Mutating an antibody against a phage tail protein

The target is a phage tail protein from bacteria: MKNITVKYGVDSLTKQVEADFTFGDLQDSDMFKAALGFGDRTKALVSGIEQSPDTVIPAGVTVVLETAANTKA

The starting antibody Fv has these heavy and light variable domains: VH: QVQLVQSGPEVKKPGASVKVSCKASGYTFTRYAISWVRQAPGQGLEWLGWISFRNGKTNYAQKFQGRVTMTTDTSTSTASMELRSLRSDDTAVYYCARSNAHLSLYDRSSGVESFDPWGQGTLVTVSS VL: DIQMTQSPVSLSASVGDRVTITCRASQSVDKYFNWYQQKPGRAPKLLIYAASTLKTGGPSRFSGRGSETEFSLTISSLQPEDFATYYCQQNYNSPATFGQGTKLEIK

Structure prediction before any mutation:
């Protein structure tokens, strides 16, 4: 288990998650989406640097989620 | 597009086994799990368990423990569910469904979030 | 196992009606609770997750409420395509369990 802090807009949430929890897991999570109000298309930043969905979130970091720019289909 | 496509209908005799497959496409399936849910004719929905594409971890409903085996084949993006020692009351449509499997969010609960999308369903008929 | 009890079992309503379906859990499920819509011969579709969050792209006439043991699904103005069976589901504890369904029929 590890603690992470997640921010979206003005909202912030700190939760204990499993050690192998990734940025993609966060972006797809029903409970984080409901609690913070973000949608299906986000990018995740740590200290301003965009993170891959497959990367494990380091313990104790703050993740900033932002709405991702639309990509034409 | 996110899509789950299941194998075709099966007719089996009591005591036999059945294996239903579910092919995933249109998403990064290795980050997700597949849950299996069945629906007997005219009845509601019953969850059998899940399997993770990430690590092959399984969680079986206690009712099916010992009779069910779930597997994945990452090279073909396919999840499979085998139900053994079939009985007539196993006659149902069997669905696969994509889910997130993150135990930390469920306080060590079912280990899955909502189911979206679902496969088209596979009718399994068990008759003597 | 957590039992999910839906009410009513079936419901007749007219296009344009406001309808509410309820679901009670036998013990607290917090907000680990979802609603699915199923039309005859089709797979269920996710409608609402985390008790009250509408799936992206879902019709805004659907809303969910509740926490712990008591939940409801409301359709503010019933449309012809809403005639279906609705299932509640908890994903708090293993096994994940569903309500018995509420069949919504045209009056």
């Amino acid at each position: 288990m590890k603690n992470i802090t997640v921010k979206y807009g003005v909202d912030s949430l700190t939760k204990q998650v499993e050690a192998d929890f990734t940025f993609g897991d966060l972006q797809d999570s029903d409970m984080f989406k409901a609690a913070l109000g973000f949608g299906d298309r986000t990018k995740a930043l740590v200290s301003g640097i965009e993170q891959s969905p497959d990367t494990v979130i380091p313990a104790g970091v703050t993740v900033v989620l932002e709405t991702a720019a639309n990509t034409k289909a | 597009q996110v899509q789950l496509v299941q194998s075709g209908p099966e007719v089996k005799k009591p005591g036999a086994s059945v294996k239903v497959s579910c092919k995933a496409s249109g998403y990064t399936f290795t980050r997700y799990a597949i849950s299996w849910v069945r629906q007997a004719p005219g009845q509601g929905l019953e969850w059998l368990g899940w399997i993770s594409f990430r690590n092959g971890k399984t969680n079986y409903a206690q009712k099916f423990q010992g009779r069910v085996t779930m597997t994945t084949d990452t090279s073909t993006s396919t999840a499979s569910m085998e139900l053994r020692s079939l009985r007539s009351d196993d006659t149902a449509v069997y669905y696969c469904a994509r889910s997130n499997a993150h135990l930390s969010l469920y306080d060590r609960s079912s280990g899955v979030e909502s189911f979206d999308p679902w496969g088209q369903g596979t009718l399994v008929t068990v008759s003597s | 196992d957590i039992q999910m009890t839906q009410s009513p079992v079936s419901l007749s309503a007219s296009v344009g009606d406001r309808v509410t379906i309820t679901c009670r859990a036998s013990q607290s499920v917090d907000k680990y609770f979802n609603w699915y819509q199923q039309k005859p011969g089709r797979a269920p579709k996710l409608l609402i997750y985390a008790a009250s969050t509408l799936k992206t792209g879902g019709p805004s006439r659907f809303s969910g409420r509740g926490s712990e043991t008591e939940f409801s699904l409301t359709i503010s103005s019933l449309q012809p395509e809403d005639f279906a069976t609705y299932y509640c589901q908890q994903n708090y504890n293993s096994p994940a369990t569903f309500g018995q369904g509420t069949k919504l029929e045209i009056k």

The site centres on an acidic, largely helical stretch of the target from Gly24 to Ala34, where Asp25, Asp28 and Asp30 lie near the greasy Met31 and Phe32. Glu18, Asp20 and Phe21 extend it on one side. Antibody residues are always labelled heavy or light, and are numbered sequentially along each chain. All structures and binding outcomes here come from computation, and none from experiment. Each trial is compared with the incumbent, the best design so far.

The first trial changes heavy Arg54 to Asn and light Tyr49 to Asp. The arginine, in CDR-H2, forms salt bridges with target Asp20 and Asp25, and the framework tyrosine rests against target Asp30 and Lys33. Computed binding goes down sharply, and the model cannot place the antibody reliably. Removing a positive charge and adding a negative one probably suits this acidic surface badly.

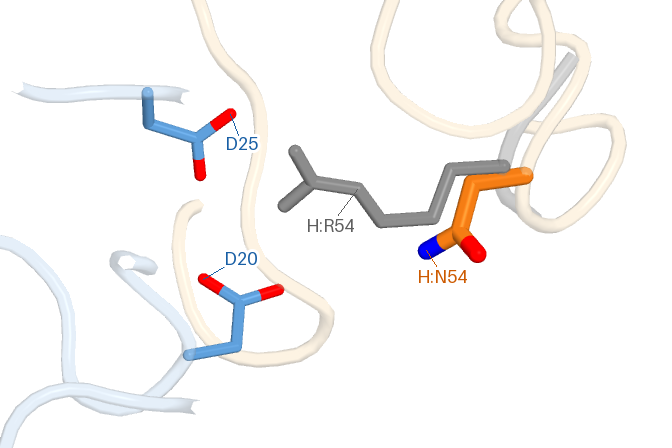
Heavy Arg54 to Asn is overlaid on the earlier pose near Asp20 and Asp25, with the old side chain gray, the new one orange and target residues blue. The close-ups each come from a single predicted structure, whose polar contacts are dashed; the text follows the consensus of the predictions, so the two can differ.

Next come heavy Arg31 to Ile and heavy Asn100 to Val. The CDR-H1 arginine pairs with target Asp28 and Asp54 and hydrogen bonds to the Gly24 backbone, while the CDR-H3 asparagine bonds to the Asp28 backbone. The variant is a much poorer predicted binder, with no dependable pose. Neither hydrocarbon side chain can supply those polar bonds, which may explain the drop.

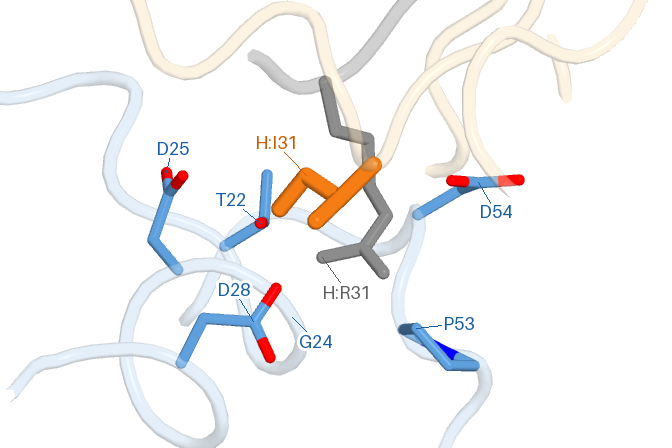
Heavy Arg31 to Ile is shown with target Gly24, Asp28 and Asp54.

Trial three pairs heavy Leu103 to Asn with heavy Ser114 to Tyr, both in CDR-H3. The leucine only grazes target Glu18, whereas the serine bonds to target Asp30 through both backbone and side chain. The pair is predicted to be very harmful, and the docking becomes uncertain. A tyrosine ring may not fit where a small hydroxyl did, though either mutation could be responsible.

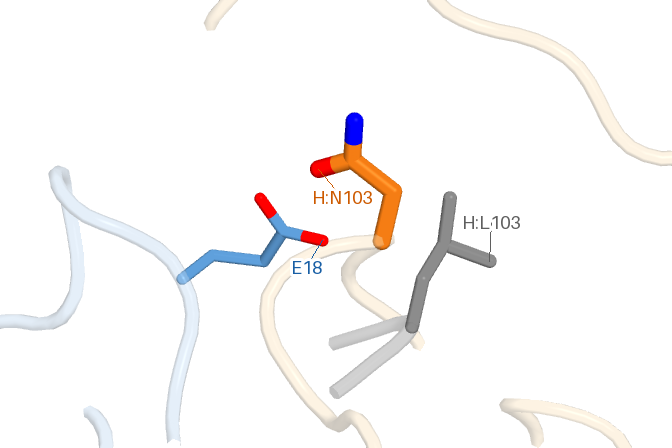
Heavy Leu103 to Asn is shown beside target Glu18.

Still in CDR-H3, we change heavy Leu105 to Ile and heavy Glu113 to Trp. The leucine leans on target Phe32. The glutamate, despite sitting near the like-charged target Asp30, bonds to Ser29 and to the backbone of Asp30 and Met31. Computed binding falls steeply, leaving no trustworthy pose. A carboxylate can accept several hydrogen bonds at once, a job tryptophan is unlikely to take over.

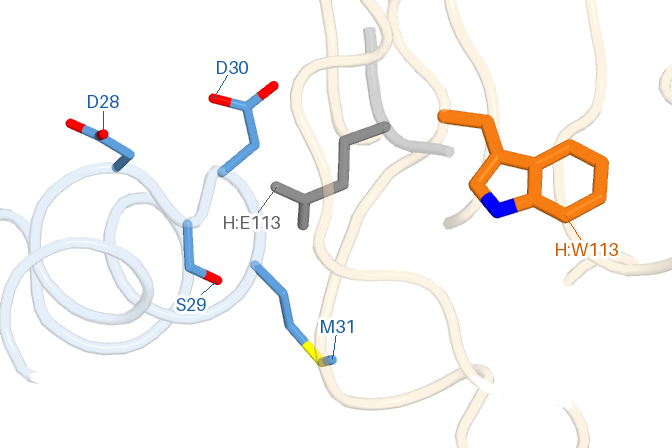
Heavy Glu113 to Trp is shown with target Ser29, Asp30 and Met31.

Trial five takes heavy Ser104 to Lys and light Ala50 to Tyr. The CDR-H3 serine touches target Met1, Val17 and Glu18 and bonds to the Glu18 backbone. The CDR-L2 alanine hardly reaches target Asp30, Met31 and Ala34. This is a better predicted binder, and it becomes the incumbent with both mutations. Heavy Lys104 lies against Glu18, without a modelled salt bridge, and light Tyr50 covers Met31 and Ala34. The ring plausibly fills spare room and the lysine suits the acidic surroundings, but their contributions cannot be separated.

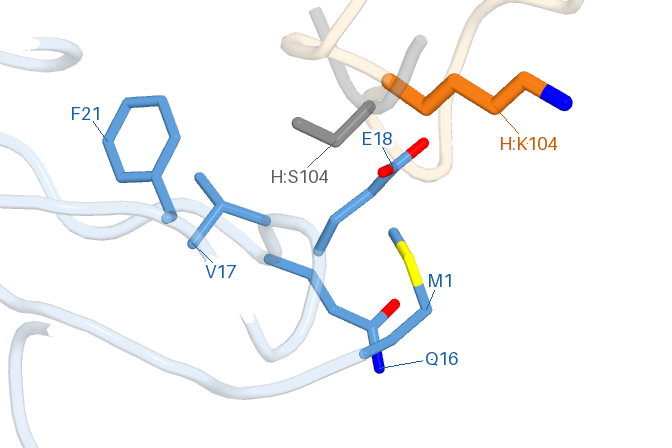
Heavy Ser104 to Lys is shown with target Met1, Val17 and Glu18.

Now we try heavy Tyr106 to Leu and heavy Ser114 to Ile. The CDR-H3 tyrosine sits against target Gln16, and the serine holds target Asp30. Computed binding drops a long way, and no convincing pose emerges. Isoleucine has no hydroxyl to offer the aspartate, which is one possible cause.

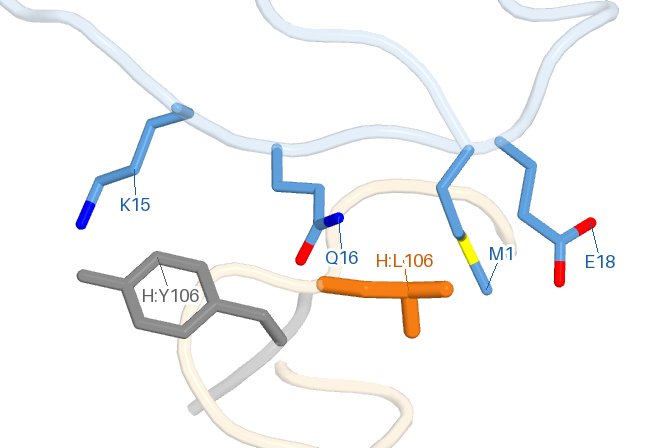
Heavy Tyr106 to Leu is shown with target Gln16 and nearby Met1, Lys15 and Glu18.

Trial seven makes heavy Asn100 to Ser and heavy Leu103 to Ile. The asparagine bonds to the target Asp28 backbone, and in this incumbent the leucine meets target Phe21. The result is a poorer predicted binder. Heavy Ile103 still meets Phe21, but heavy Ser100 only brushes Asp28, suggesting that serine is too short to keep the hydrogen bond.

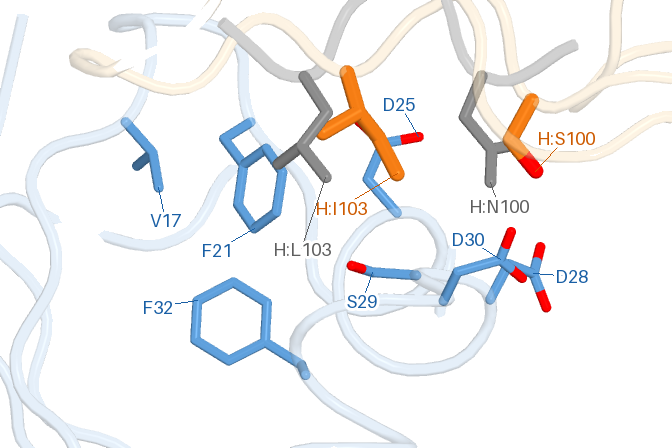
Heavy Leu103 to Ile and heavy Asn100 to Ser are shown with target residues including Phe21 and Asp28.

We turn to heavy Arg31 to Leu and heavy His102 to Phe. The arginine now touches target Gly24 and pairs with Asp28, and the CDR-H3 histidine skims target Glu18, Phe21 and Asp25. Together they are predicted to be strongly harmful, and the pose cannot be trusted. Both put hydrocarbon next to carboxylates, which likely prefer polar partners.

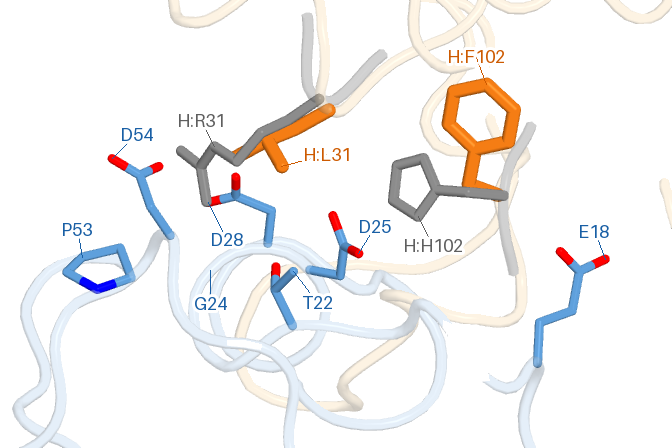
Heavy Arg31 to Leu and heavy His102 to Phe are overlaid on the earlier pose near target Glu18, Gly24, Asp25 and Asp28.

Trial nine combines heavy Tyr32 to Val with heavy Glu113 to Thr. The CDR-H1 tyrosine both touches and bonds to target Asp28, and the glutamate grips target Ser29 through Met31. Computed binding goes far down. Neither replacement keeps a consistent contact, the antibody shifts, and heavy Tyr106 leaves target Gln16. The shorter side chains probably cannot reach the helix.

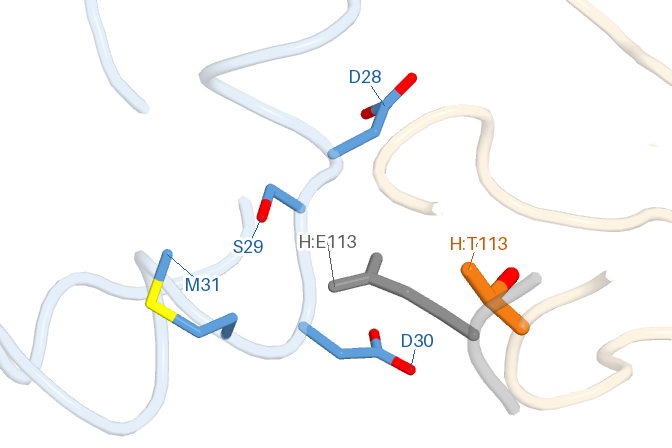
Heavy Glu113 to Thr is shown with target Asp28 through Met31.

Then we change light Tyr49 to Trp and light Tyr50 to Val. The first lies on target Asp30, the second on target Met31 and Ala34. This variant is a far poorer predicted binder, without a reliable placement. Valine may cover too little of the hydrophobic patch, and tryptophan may crowd its neighbours.

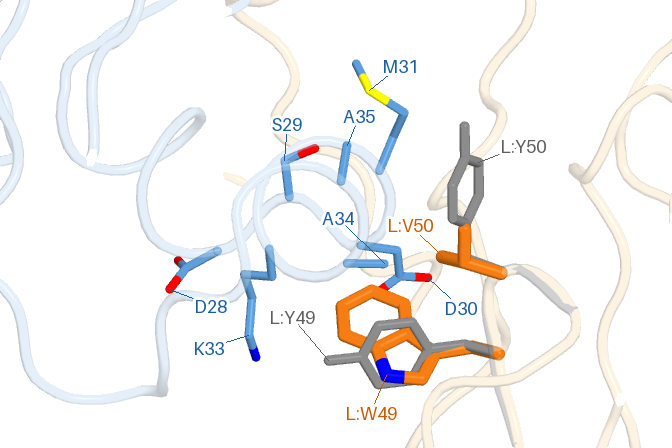
Light Tyr49 to Trp and light Tyr50 to Val are overlaid on the earlier pose near target Asp30, Met31 and Ala34.

Trial eleven introduces heavy Asp107 to Arg and light Thr56 to Asp. The CDR-H3 aspartate forms a salt bridge with target Lys15, and the CDR-L2 threonine bonds to target Asp40. Computed binding goes down. Heavy Arg107 finds no lasting partner, while light Asp56 touches Asp40 and bonds to its backbone, bringing two negative charges together. Heavy Leu105 gains target Val17, but heavy Tyr106 loses Gln16 and heavy Glu113 loses its Ser29 bond. Local charge matching seems to matter more than simply adding an arginine.

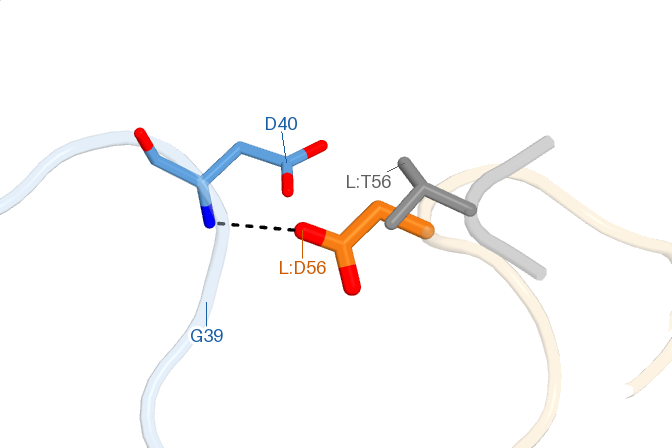
Light Thr56 to Asp is shown with target Gly39 and Asp40.

Next are heavy Lys104 to His, at a position resting on target Glu18, and light Tyr49 to Arg, at one resting on target Asp30. The combination is predicted to be very harmful. Heavy His104 makes only glancing contact with target Gln16 through Glu18. Light Arg49 gains a salt bridge to Asp30 but approaches target Lys33, and heavy His102 gains a bond to Glu18. Repulsion from Lys33 and the looser contact at Glu18 may outweigh the new bonds.

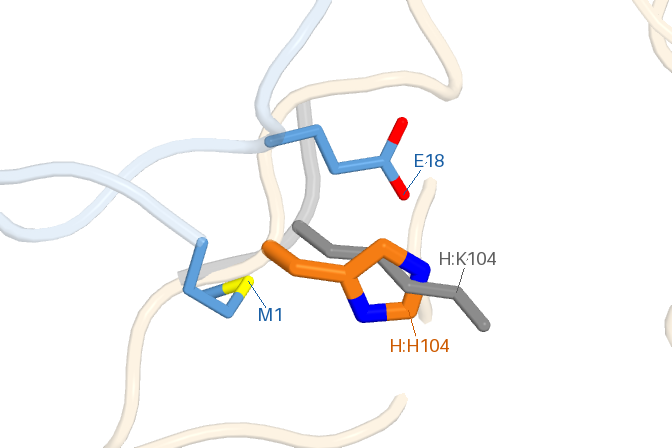
Heavy Lys104 to His is shown with target Met1 and Glu18.

Trial thirteen changes heavy Arg31 to Tyr and heavy Tyr32 to Gln, neighbours that both engage target Asp28. Computed binding falls markedly. Neither new residue stays in touch with the target, although light Tyr49 picks up target Lys33. Polarity alone appears insufficient here, perhaps because Asp28 needs partners of the proper charge and reach.

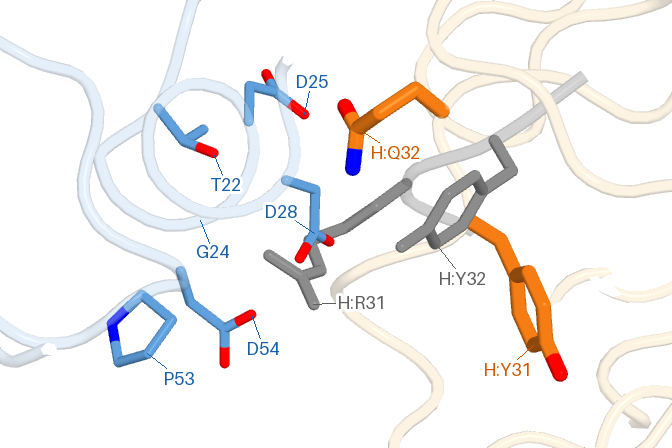
Heavy Arg31 to Tyr and heavy Tyr32 to Gln are shown with target Gly24, Asp28 and Asp54.

Now come heavy Tyr106 to Gln and light Tyr32 to Phe. The heavy tyrosine lies on target Gln16, and the light one, in CDR-L1, on target Met31. The pair is predicted to be helpful, and both mutations pass into the new incumbent. Heavy Gln106 only skims target Met1 and Gln16, light Phe32 keeps Met31, and heavy Leu103 gains target Met31 and Phe32. The loop may settle more closely onto the hydrophobic patch, though we cannot tell which mutation allows it.

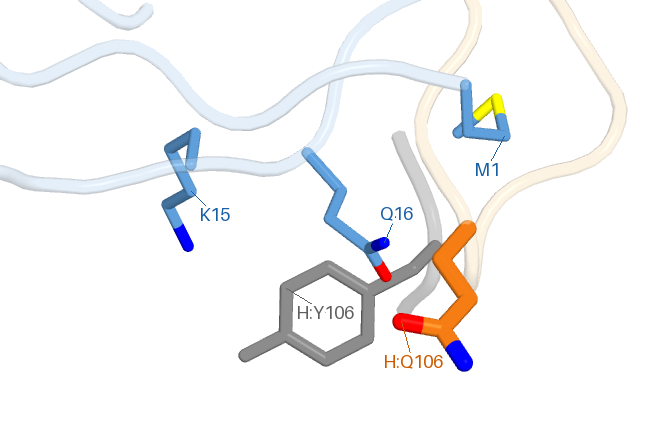
Heavy Tyr106 to Gln is shown with target Met1, Lys15 and Gln16.

Trial fifteen takes heavy Gln106 to Thr and heavy Ser114 to Gly. The glutamine has little contact with the target, while the serine still bonds twice to target Asp30. We get a much poorer predicted binder with no credible pose. Since tiny glycine fares badly as the larger replacements did, the missing hydroxyl is a better common explanation than crowding, though each came with another mutation.

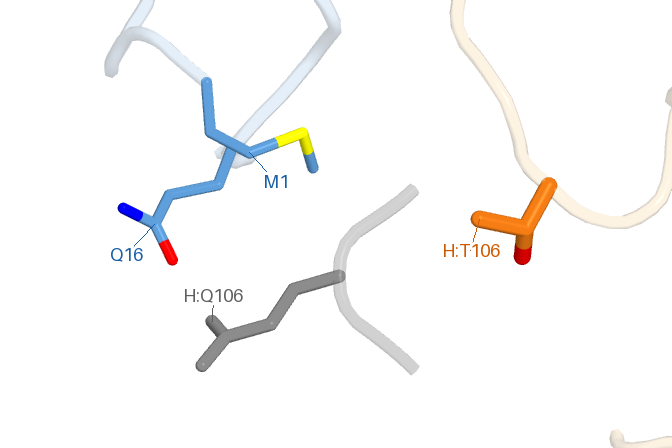
Heavy Gln106 to Thr is overlaid on the earlier pose near target Met1 and Gln16.

The best design overall is the one from trial fourteen, carrying heavy Ser104 to Lys, heavy Tyr106 to Gln, light Tyr32 to Phe and light Ala50 to Tyr. It is a far better predicted binder than the start, with a confidently modelled interface: VH: QVQLVQSGPEVKKPGASVKVSCKASGYTFTRYAISWVRQAPGQGLEWLGWISFRNGKTNYAQKFQGRVTMTTDTSTSTASMELRSLRSDDTAVYYCARSNAHLKLQDRSSGVESFDPWGQGTLVTVSS VL: DIQMTQSPVSLSASVGDRVTITCRASQSVDKFFNWYQQKPGRAPKLLIYYASTLKTGGPSRFSGRGSETEFSLTISSLQPEDFATYYCQQNYNSPATFGQGTKLEIK

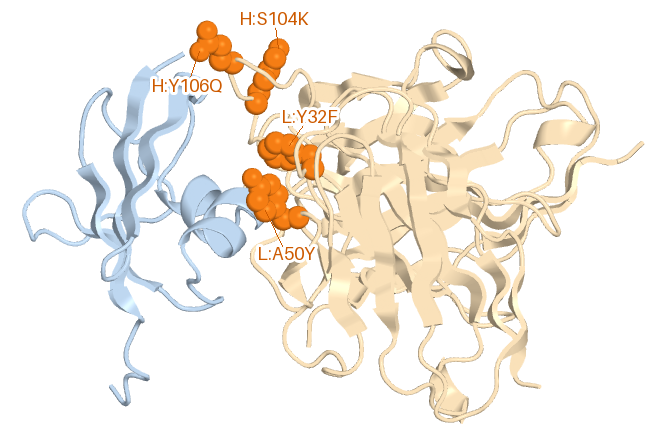
The final complex shows the target in pale blue, the antibody in pale orange and the mutated side chains as orange spheres.

So what does this target want? With the caution that every mutation came in a pair, the predictions favor precise polar partners along its acidic helix. Heavy Arg54 supplies positive charge to target Asp25, and heavy Tyr32 and heavy Asn100 bond to Asp28. Heavy Glu113 reaches Ser29 and the adjoining backbone, while heavy Ser114 offers Asp30 a small hydroxyl. Heavy Arg31 also looks worth keeping, although it is not among the final design's main contacts.

Beside these, the predictions favor hydrophobic cover: heavy Leu103 on target Phe21, Met31 and Phe32, and aromatic rings at light 32 and light 50 over Met31. They also favor light Tyr49 against Asp30 and heavy Lys104 against Glu18. They disfavor shortening the polar anchors or replacing them with hydrocarbon, and placing like charges beside target Lys15, Lys33 or Asp40.